Researcher: A loop tyrosine, cradled by the binder's last helix and tail, stands out at this site on ADP-ribosylation/crystallin J1.

The target sequence is: MNNTTILFRPIGQKELDLIVASSYTAFPPRLAYQPIFYPVLNEAYAVQIARDWNTKDQASSYVDYVTKFRVKKDFLDQYTVQTVGSSQHQEYWIPTEELAEFNANIIGKIEIIAEFRADEEKC

The starting 83-residue minibinder is: PSEFIREEAKKFVELAKNPNATEEEYQRLADEIIEEGEKKGENMAEVMNLARYSAFLGGKKVSDEKKVEMAELILRNVGGSFN

Structure prediction before any mutation:
Amino acid sequence: MNNTTILFRPIGQKELDLIVASSYTAFPPRLAYQPIFYPVLNEAYAVQIARDWNTKDQASSYVDYVTKFRVKKDFLDQYTVQTVGSSQHQEYWIPTEELAEFNANIIGKIEIIAEFRADEEKC
Amino acid sequence: PSEFIREEAKKFVELAKNPNATEEEYQRLADEIIEEGEKKGENMAEVMNLARYSAFLGGKKVSDEKKVEMAELILRNVGGSFN
Repeated sequence: MNNTTILFRPIGQKELDLIVASSYTAFPPRLAYQPIFYPVLNEAYAVQIARDWNTKDQASSYVDYVTKFRVKKDFLDQYTVQTVGSSQHQEYWIPTEELAEFNANIIGKIEIIAEFRADEEKC
Repeated sequence: PSEFIREEAKKFVELAKNPNATEEEYQRLADEIIEEGEKKGENMAEVMNLARYSAFLGGKKVSDEKKVEMAELILRNVGGSFN
């Protein structure tokens, strides 16, 4: 019986490069000022973040991707589902110091399911 | 980063320095950041990340001294990658 939960995460090019370097097994460590790793529960929300918000942000280098992955349900159950703004914006907040353990509970490979770029026609 | 983002990050630091601040007050700041940011046409990646951090710092998993340290670090790094 499959005992996993599917989660999504919008990522930039630098994070994608590091995921590729891990052979698609791990998300990279967080920067000192990034207190949480926040995967999201639904694909549409991840797409909104990537397509509509992050591609317009200089810090994301104007390209963003959506990843999809599976995590052991028993491990994930220690965390609570959080919302930010809308009730449709459901996510987990994984403290940055716990990310290494979170990665160890990912089952299978991290998949890249979408790519979005800033609109070049604005030039 | 915009003046709006800087000012909201400063409010975030002031809330973190208040030992009587409640989780609900952090959530209210998060809601304000989103609502005002949308109205002003602000960078929504920055808006949503700052709001998320406000709601996170209000939670029970963050000690009082860590709240101040983290809020100040976030203020110094506004405009950086928060994703």

Modeller: That is target Tyr33. Binder helix 3 also lies across target Trp53, Tyr38 and Trp93. All structures and binding outcomes here are computational estimates, and none has been measured.

Researcher: What does p.Lys66Tyr do in binder helix 4?

Modeller: Lys66 has no lasting target contact. The mutant comes out ahead in the prediction and becomes the parent sequence. Tyr66 only grazes target Pro35, but binder Ile74 now meets target Tyr33 and Pro35, and binder Asn49 rests against target Tyr38, suggesting an indirect benefit.

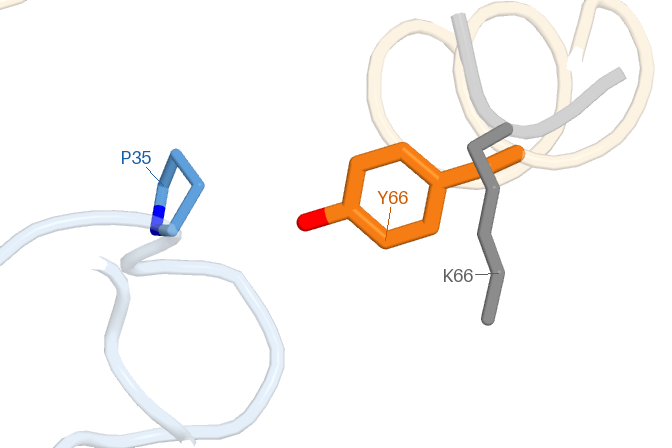
Close-up of p.Lys66Tyr near target Pro35, with the old side chain gray, the new one orange and target residues blue. Here and below, any dashes link polar atoms that lie close in one sampled model; the text goes by what most predictions agree on, which may be fewer bonds.

Researcher: And p.Asn43Thr, p.Glu46Arg, p.Asn49Gln and p.Asn83Met together?

Modeller: Loop residue Asn43 hydrogen-bonds to target Asp57. In helix 3, Glu46 sits near that same acid and Asn49 bonds to target Tyr38. Terminal Asn83 bonds to target Arg9, Pro10, Arg30, Tyr38 and Asn54. Predicted binding is about unchanged, so the parent sequence stays. Arg46 gains a salt bridge to target Asp57, perhaps offset by hydrogen bonds lost at the other mutated positions.

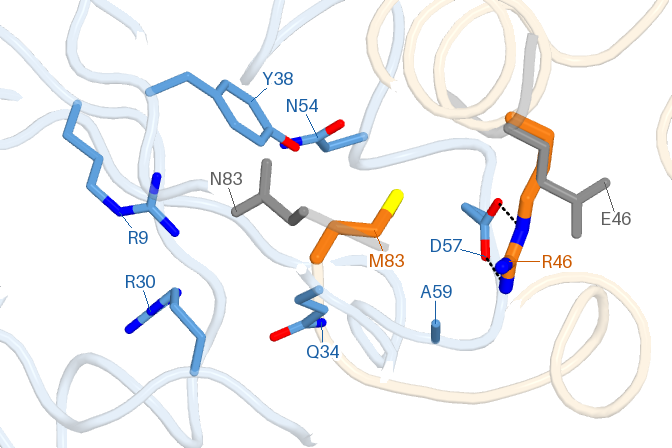
Mutations p.Asn83Met and p.Glu46Arg, with target Arg9, Tyr38 and Asp57.

Researcher: What about p.Glu46Gln with p.Ser81Asp?

Modeller: Glu46 faces target Asp57, while the tail's Ser81 bonds through its backbone to target Tyr33 and Gln34. The pair is predicted to improve binding and is kept. Asp81 preserves those bonds, and Gln46 just brushes the aspartate. Relief of charge repulsion is plausible, though neither mutation is isolated.

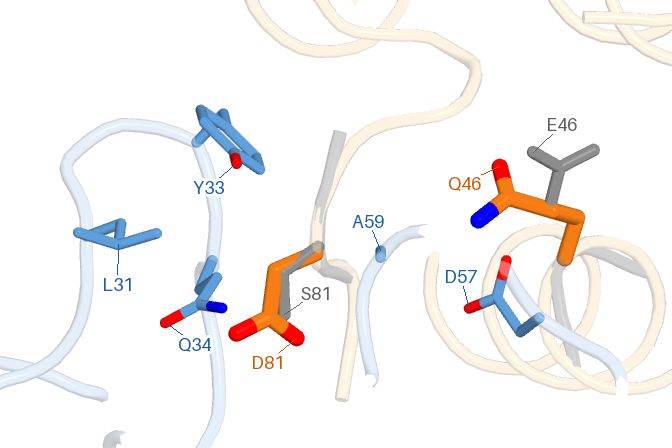
Mutations p.Ser81Asp and p.Glu46Gln, with target Tyr33, Gln34 and Asp57.

Researcher: How do p.Ile74Trp and p.Gly79Leu fare?

Modeller: Ile74 in helix 4 rests on target Pro35, and loop residue Gly79 skims target Ala59. This mutant is expected to be a much weaker binder and is dropped. Trp74 reaches target Tyr33 too, but Leu79 finds no partner, and binder Arg52 and Tyr53 lose target Ile36. The added bulk may shift helix 3.

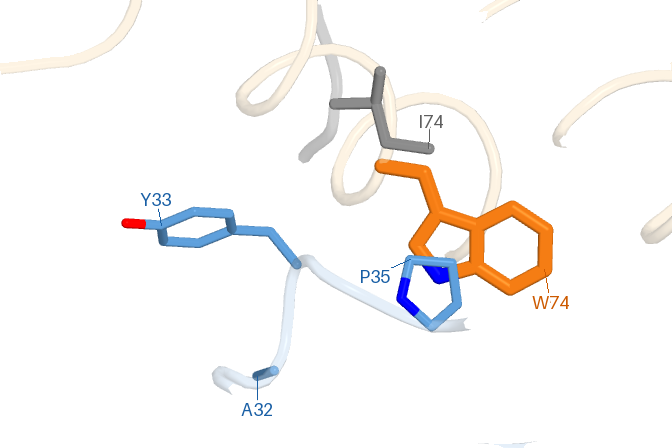
Mutation p.Ile74Trp beside target Ala32, Tyr33 and Pro35.

Researcher: And p.Ser54Val with p.Leu73Glu?

Modeller: Ser54 in helix 3 has no stable target partner; Leu73 in helix 4 touches target Ala32 and Tyr33. The prediction is roughly level, and neither is kept. Glu73 retains only the tyrosine, while binder Ile34 and Phe56 gain packing that may compensate.

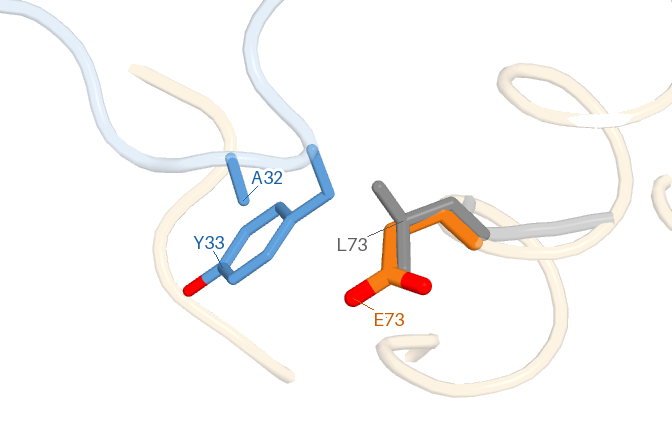
Mutation p.Leu73Glu beside target Ala32 and Tyr33.

Researcher: What happens with p.Gln46His, p.Arg52Lys, p.Ile74Trp and p.Asn77Met?

Modeller: Arg52 in helix 3 lies against target Ile36, Tyr38 and Trp93, hydrogen-bonds to target Tyr45 and forms a salt bridge with target Glu91. Gln46, Ile74 and Asn77 adjoin target Asp57, Pro35 and Tyr33, respectively. The mutant comes out far behind in the prediction and is discarded. It cannot be placed reliably on the target, so contacts cannot identify the cause.

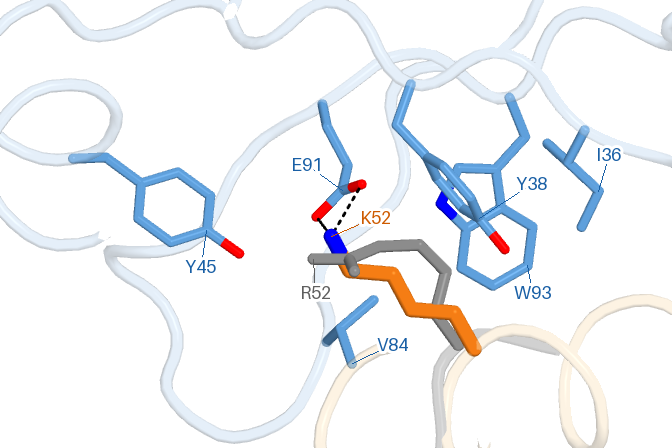
Mutation p.Arg52Lys, with target Tyr45, Glu91 and Trp93.

Researcher: And p.Arg52Tyr alone?

Modeller: It replaces the arginine paired with target Glu91, and is predicted to impair binding severely. Tyr52 still packs among the aromatics and hydrogen-bonds to target Tyr45 and Glu91, but loses the salt bridge and target Ile36. A neutral ring apparently cannot replace the long, charged arginine, which stays.

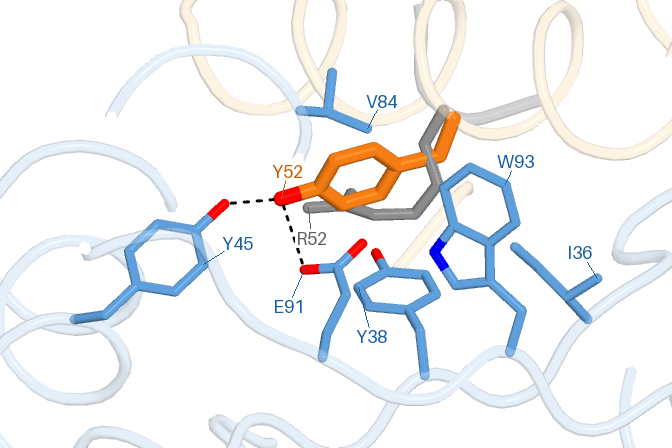
Mutation p.Arg52Tyr among target Tyr38, Tyr45, Glu91 and Trp93.

Researcher: What does p.Asn43Ser change?

Modeller: Asn43 both touches and hydrogen-bonds to target Asp57. Expected binding is much the same, and the parent sequence stands. Serine keeps the bond without the packing, suggesting that packing matters little.

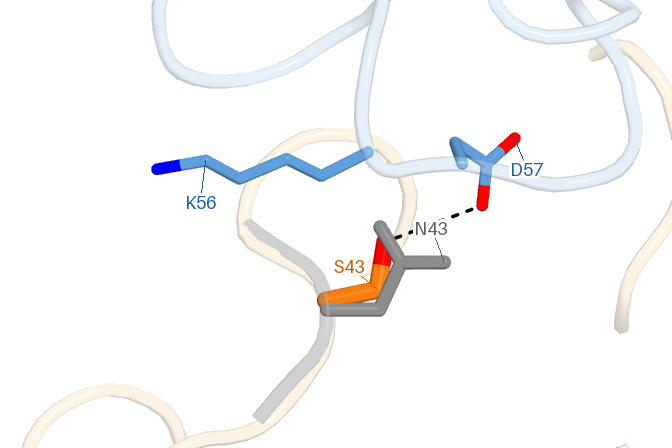
Mutation p.Asn43Ser near target Lys56 and Asp57.

Researcher: How about p.Glu36Gln, p.Lys67Arg, p.Arg76Glu and p.Gly80Lys?

Modeller: Glu36 in helix 2, and Lys67 and Arg76 in helix 4, lack persistent target contacts. Loop residue Gly80 grazes target Tyr33 and Ala59. The set is predicted to strengthen binding and enters the parent sequence. Lys80 lies against target Tyr33, and binder Tyr53, Phe56 and Leu57 gain target Gln34, Pro95 and Pro35, respectively. Binder Arg52 loses packing with target Glu91 but keeps the salt bridge, and binder Asp81 loses its bond to target Tyr33. Broader packing may explain the gain, though no single mutation can be credited.

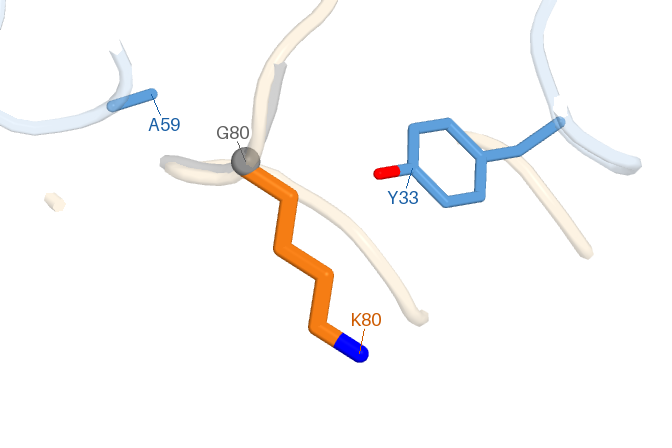
Mutation p.Gly80Lys beside target Tyr33 and Ala59.

Researcher: And p.Glu25Asp with p.Asn43Ser?

Modeller: Glu25 in helix 2 lies away from the target; Asn43 bonds to target Asp57. The prediction hardly moves, so neither is adopted. Serine again supplies the hydrogen bond, which probably suffices.

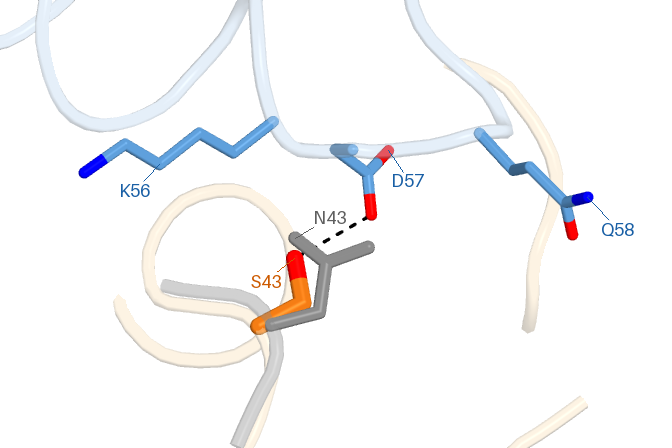
Mutation p.Asn43Ser, with target Lys56, Asp57 and Gln58.

Researcher: What of p.Arg52Gly, p.Phe56Val, p.Leu73Met and p.Asn83Glu?

Modeller: Arg52 pairs with target Glu91, and Phe56 in helix 3 covers target Pro35, Ile36, Trp93 and Pro95. Leu73 meets target Ala32 and Tyr33, and Asn83 holds the tail's hydrogen-bond network. A far weaker binder is expected, and it is rejected. No dependable bound arrangement emerges. Removing large interface side chains could explain that, but the effects are inseparable.

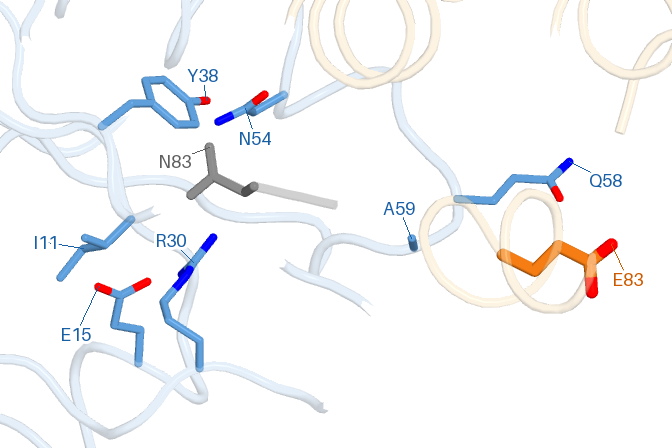
Mutation p.Asn83Glu, laid onto the parent sequence's pose, near target Arg30, Tyr38 and Asn54.

Researcher: And p.Arg52Asn with p.Gly79Phe?

Modeller: Arg52 spans the target's aromatic patch, while Gly79 lightly touches target Ala59. The pair is predicted to weaken binding greatly and is left out. Asn52 keeps only a hydrogen bond to target Glu91, Phe79 finds no partner, and binder Leu73 loses its contacts. Losing arginine's charge and reach probably contributes.

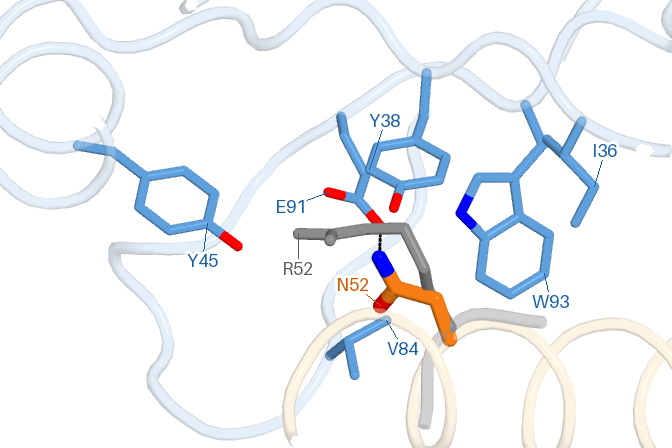
Mutation p.Arg52Asn among target Tyr38, Glu91 and Trp93.

Researcher: What about p.Glu25Asp by itself?

Modeller: Glu25 is outside the interface. The mutant about ties in the prediction and is not retained. The shorter acid keeps the charge and also misses the target, which likely explains the tie.

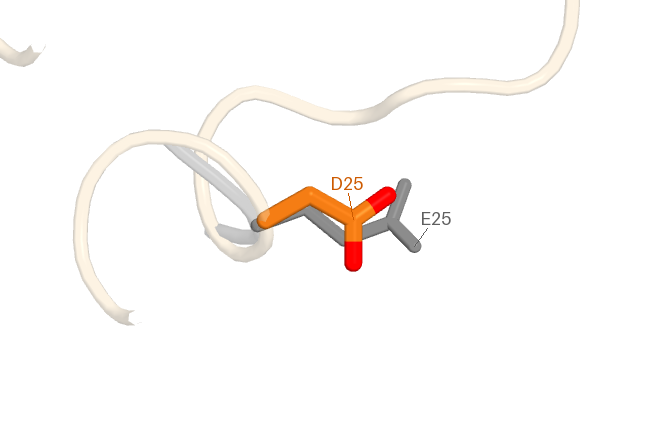
Mutation p.Glu25Asp, with no target residue close enough to draw.

Researcher: How do p.Asp81Tyr and p.Asn83His affect the tail?

Modeller: Asp81's backbone bonds to target Gln34, and Asn83's side chain to target Pro10, Tyr38 and Asn54. This mutant comes out behind in the prediction, so the parent sequence holds. Tyr81 adds bonds to target Gly12, Glu15 and Tyr33, but His83 loses those to target Pro10 and Tyr38, and binder Tyr53 and Leu57 lose some packing. These losses seem to outweigh the additions.

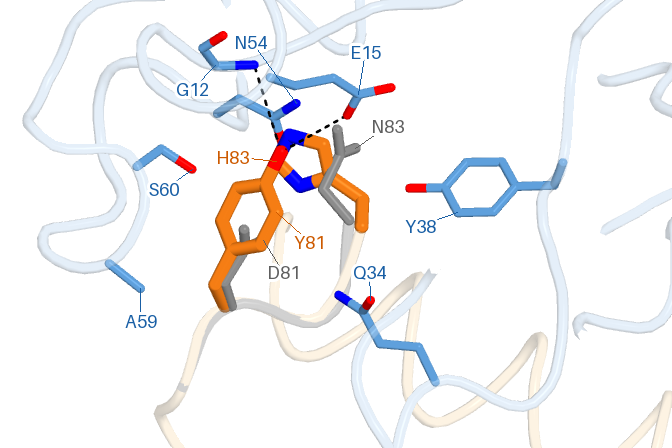
Mutations p.Asn83His and p.Asp81Tyr, with target Gly12, Glu15, Tyr38 and Asn54.

Researcher: And p.Glu25Asp with p.Lys40Arg?

Modeller: Neither helix 2 residue engages the target. Predicted binding stays similar, and the pair is set aside. Both replacements conserve charge and remain out of contact, so the interface is presumably undisturbed.

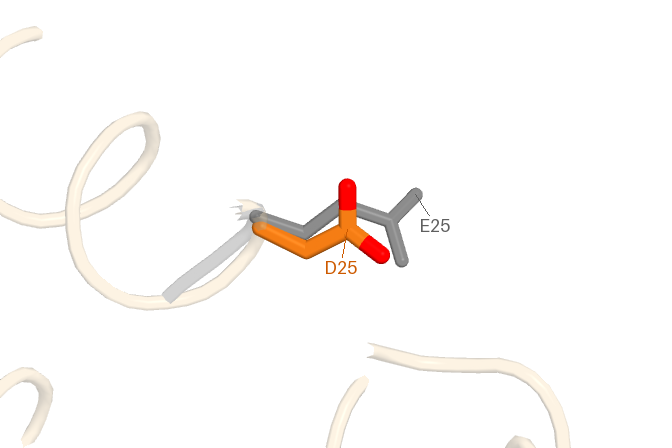
Mutation p.Glu25Asp, with no target residue in drawing range.

Researcher: What about p.Glu8Gln, p.Phe12Leu, p.Glu65Lys and p.Arg67Lys?

Modeller: These positions in helices 1 and 4 have no regular target partners. Little change in binding is expected, and the parent sequence remains. The replacements gain no contacts. Binder Tyr53, Leu57 and Leu73 lose some packing, so the contacts do not fully explain the tie.

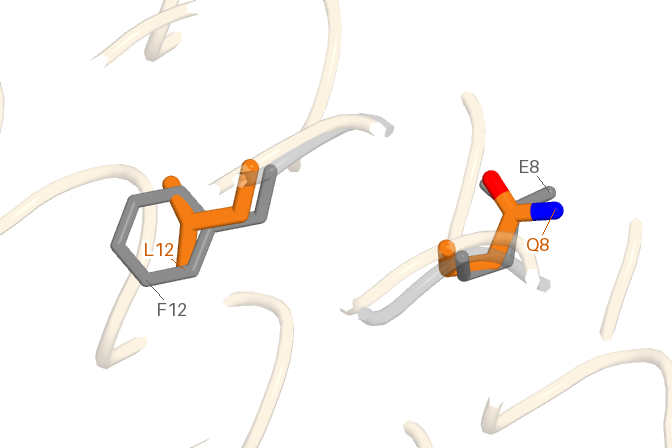
Mutations p.Glu8Gln and p.Phe12Leu, with no target residue near enough to show.

Researcher: And p.Arg52Ala?

Modeller: Arg52 links target Ile36, Tyr38, Tyr45, Glu91 and Trp93. The mutation is predicted to impair binding sharply and is not kept. Ala52 touches only target Trp93, probably because a methyl group offers neither reach nor polar bonds.

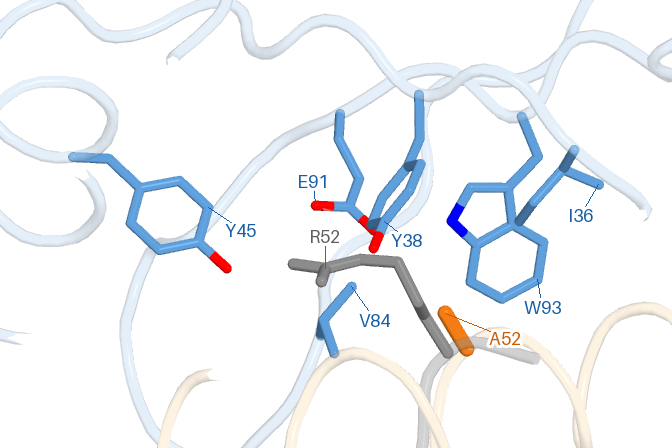
Mutation p.Arg52Ala among target Tyr45, Glu91 and Trp93.

Researcher: Which design is best overall?

Modeller: It carries p.Glu36Gln, p.Glu46Gln, p.Lys66Tyr, p.Lys67Arg, p.Arg76Glu, p.Gly80Lys and p.Ser81Asp. It is expected to be a much stronger binder than the start, with a confidently predicted interface.

Its sequence is: PSEFIREEAKKFVELAKNPNATEEEYQRLADEIIEQGEKKGENMAQVMNLARYSAFLGGKKVSDEYRVEMAELILENVGKDFN

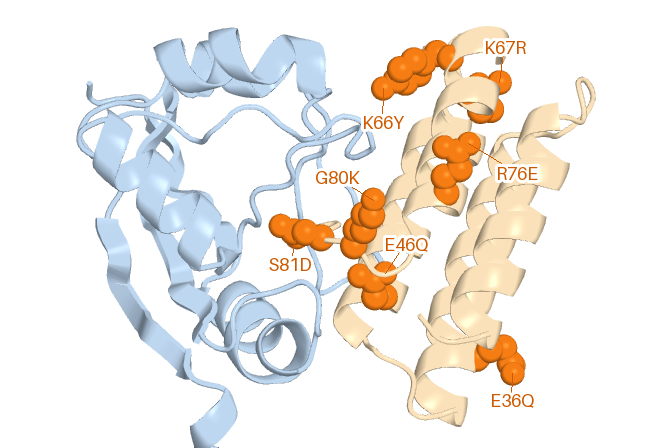
The final complex, with the target pale blue, the binder pale orange and side chains that differ from the start as orange spheres.

Researcher: What does this target want from a binder?

Modeller: The predictions most clearly favor arginine at binder position 52, reaching across the target's aromatics to its Glu91. They favor tyrosine over lysine at binder position 66. The best model also places binder Met44 and Met48 on target Trp53, aromatic Tyr53 and Phe56 over target Pro35 and Ile36, and helix 4 and Lys80 around target Tyr33.

From combined mutations, and so less certainly, the predictions favor a neutral binder residue 46 near target Asp57 and a compact hydrogen-bonding asparagine at binder position 83. Either asparagine or serine serves at binder position 43. They disfavor added bulk at binder positions 74 and 79, again only in combinations, and above all the loss of binder Arg52.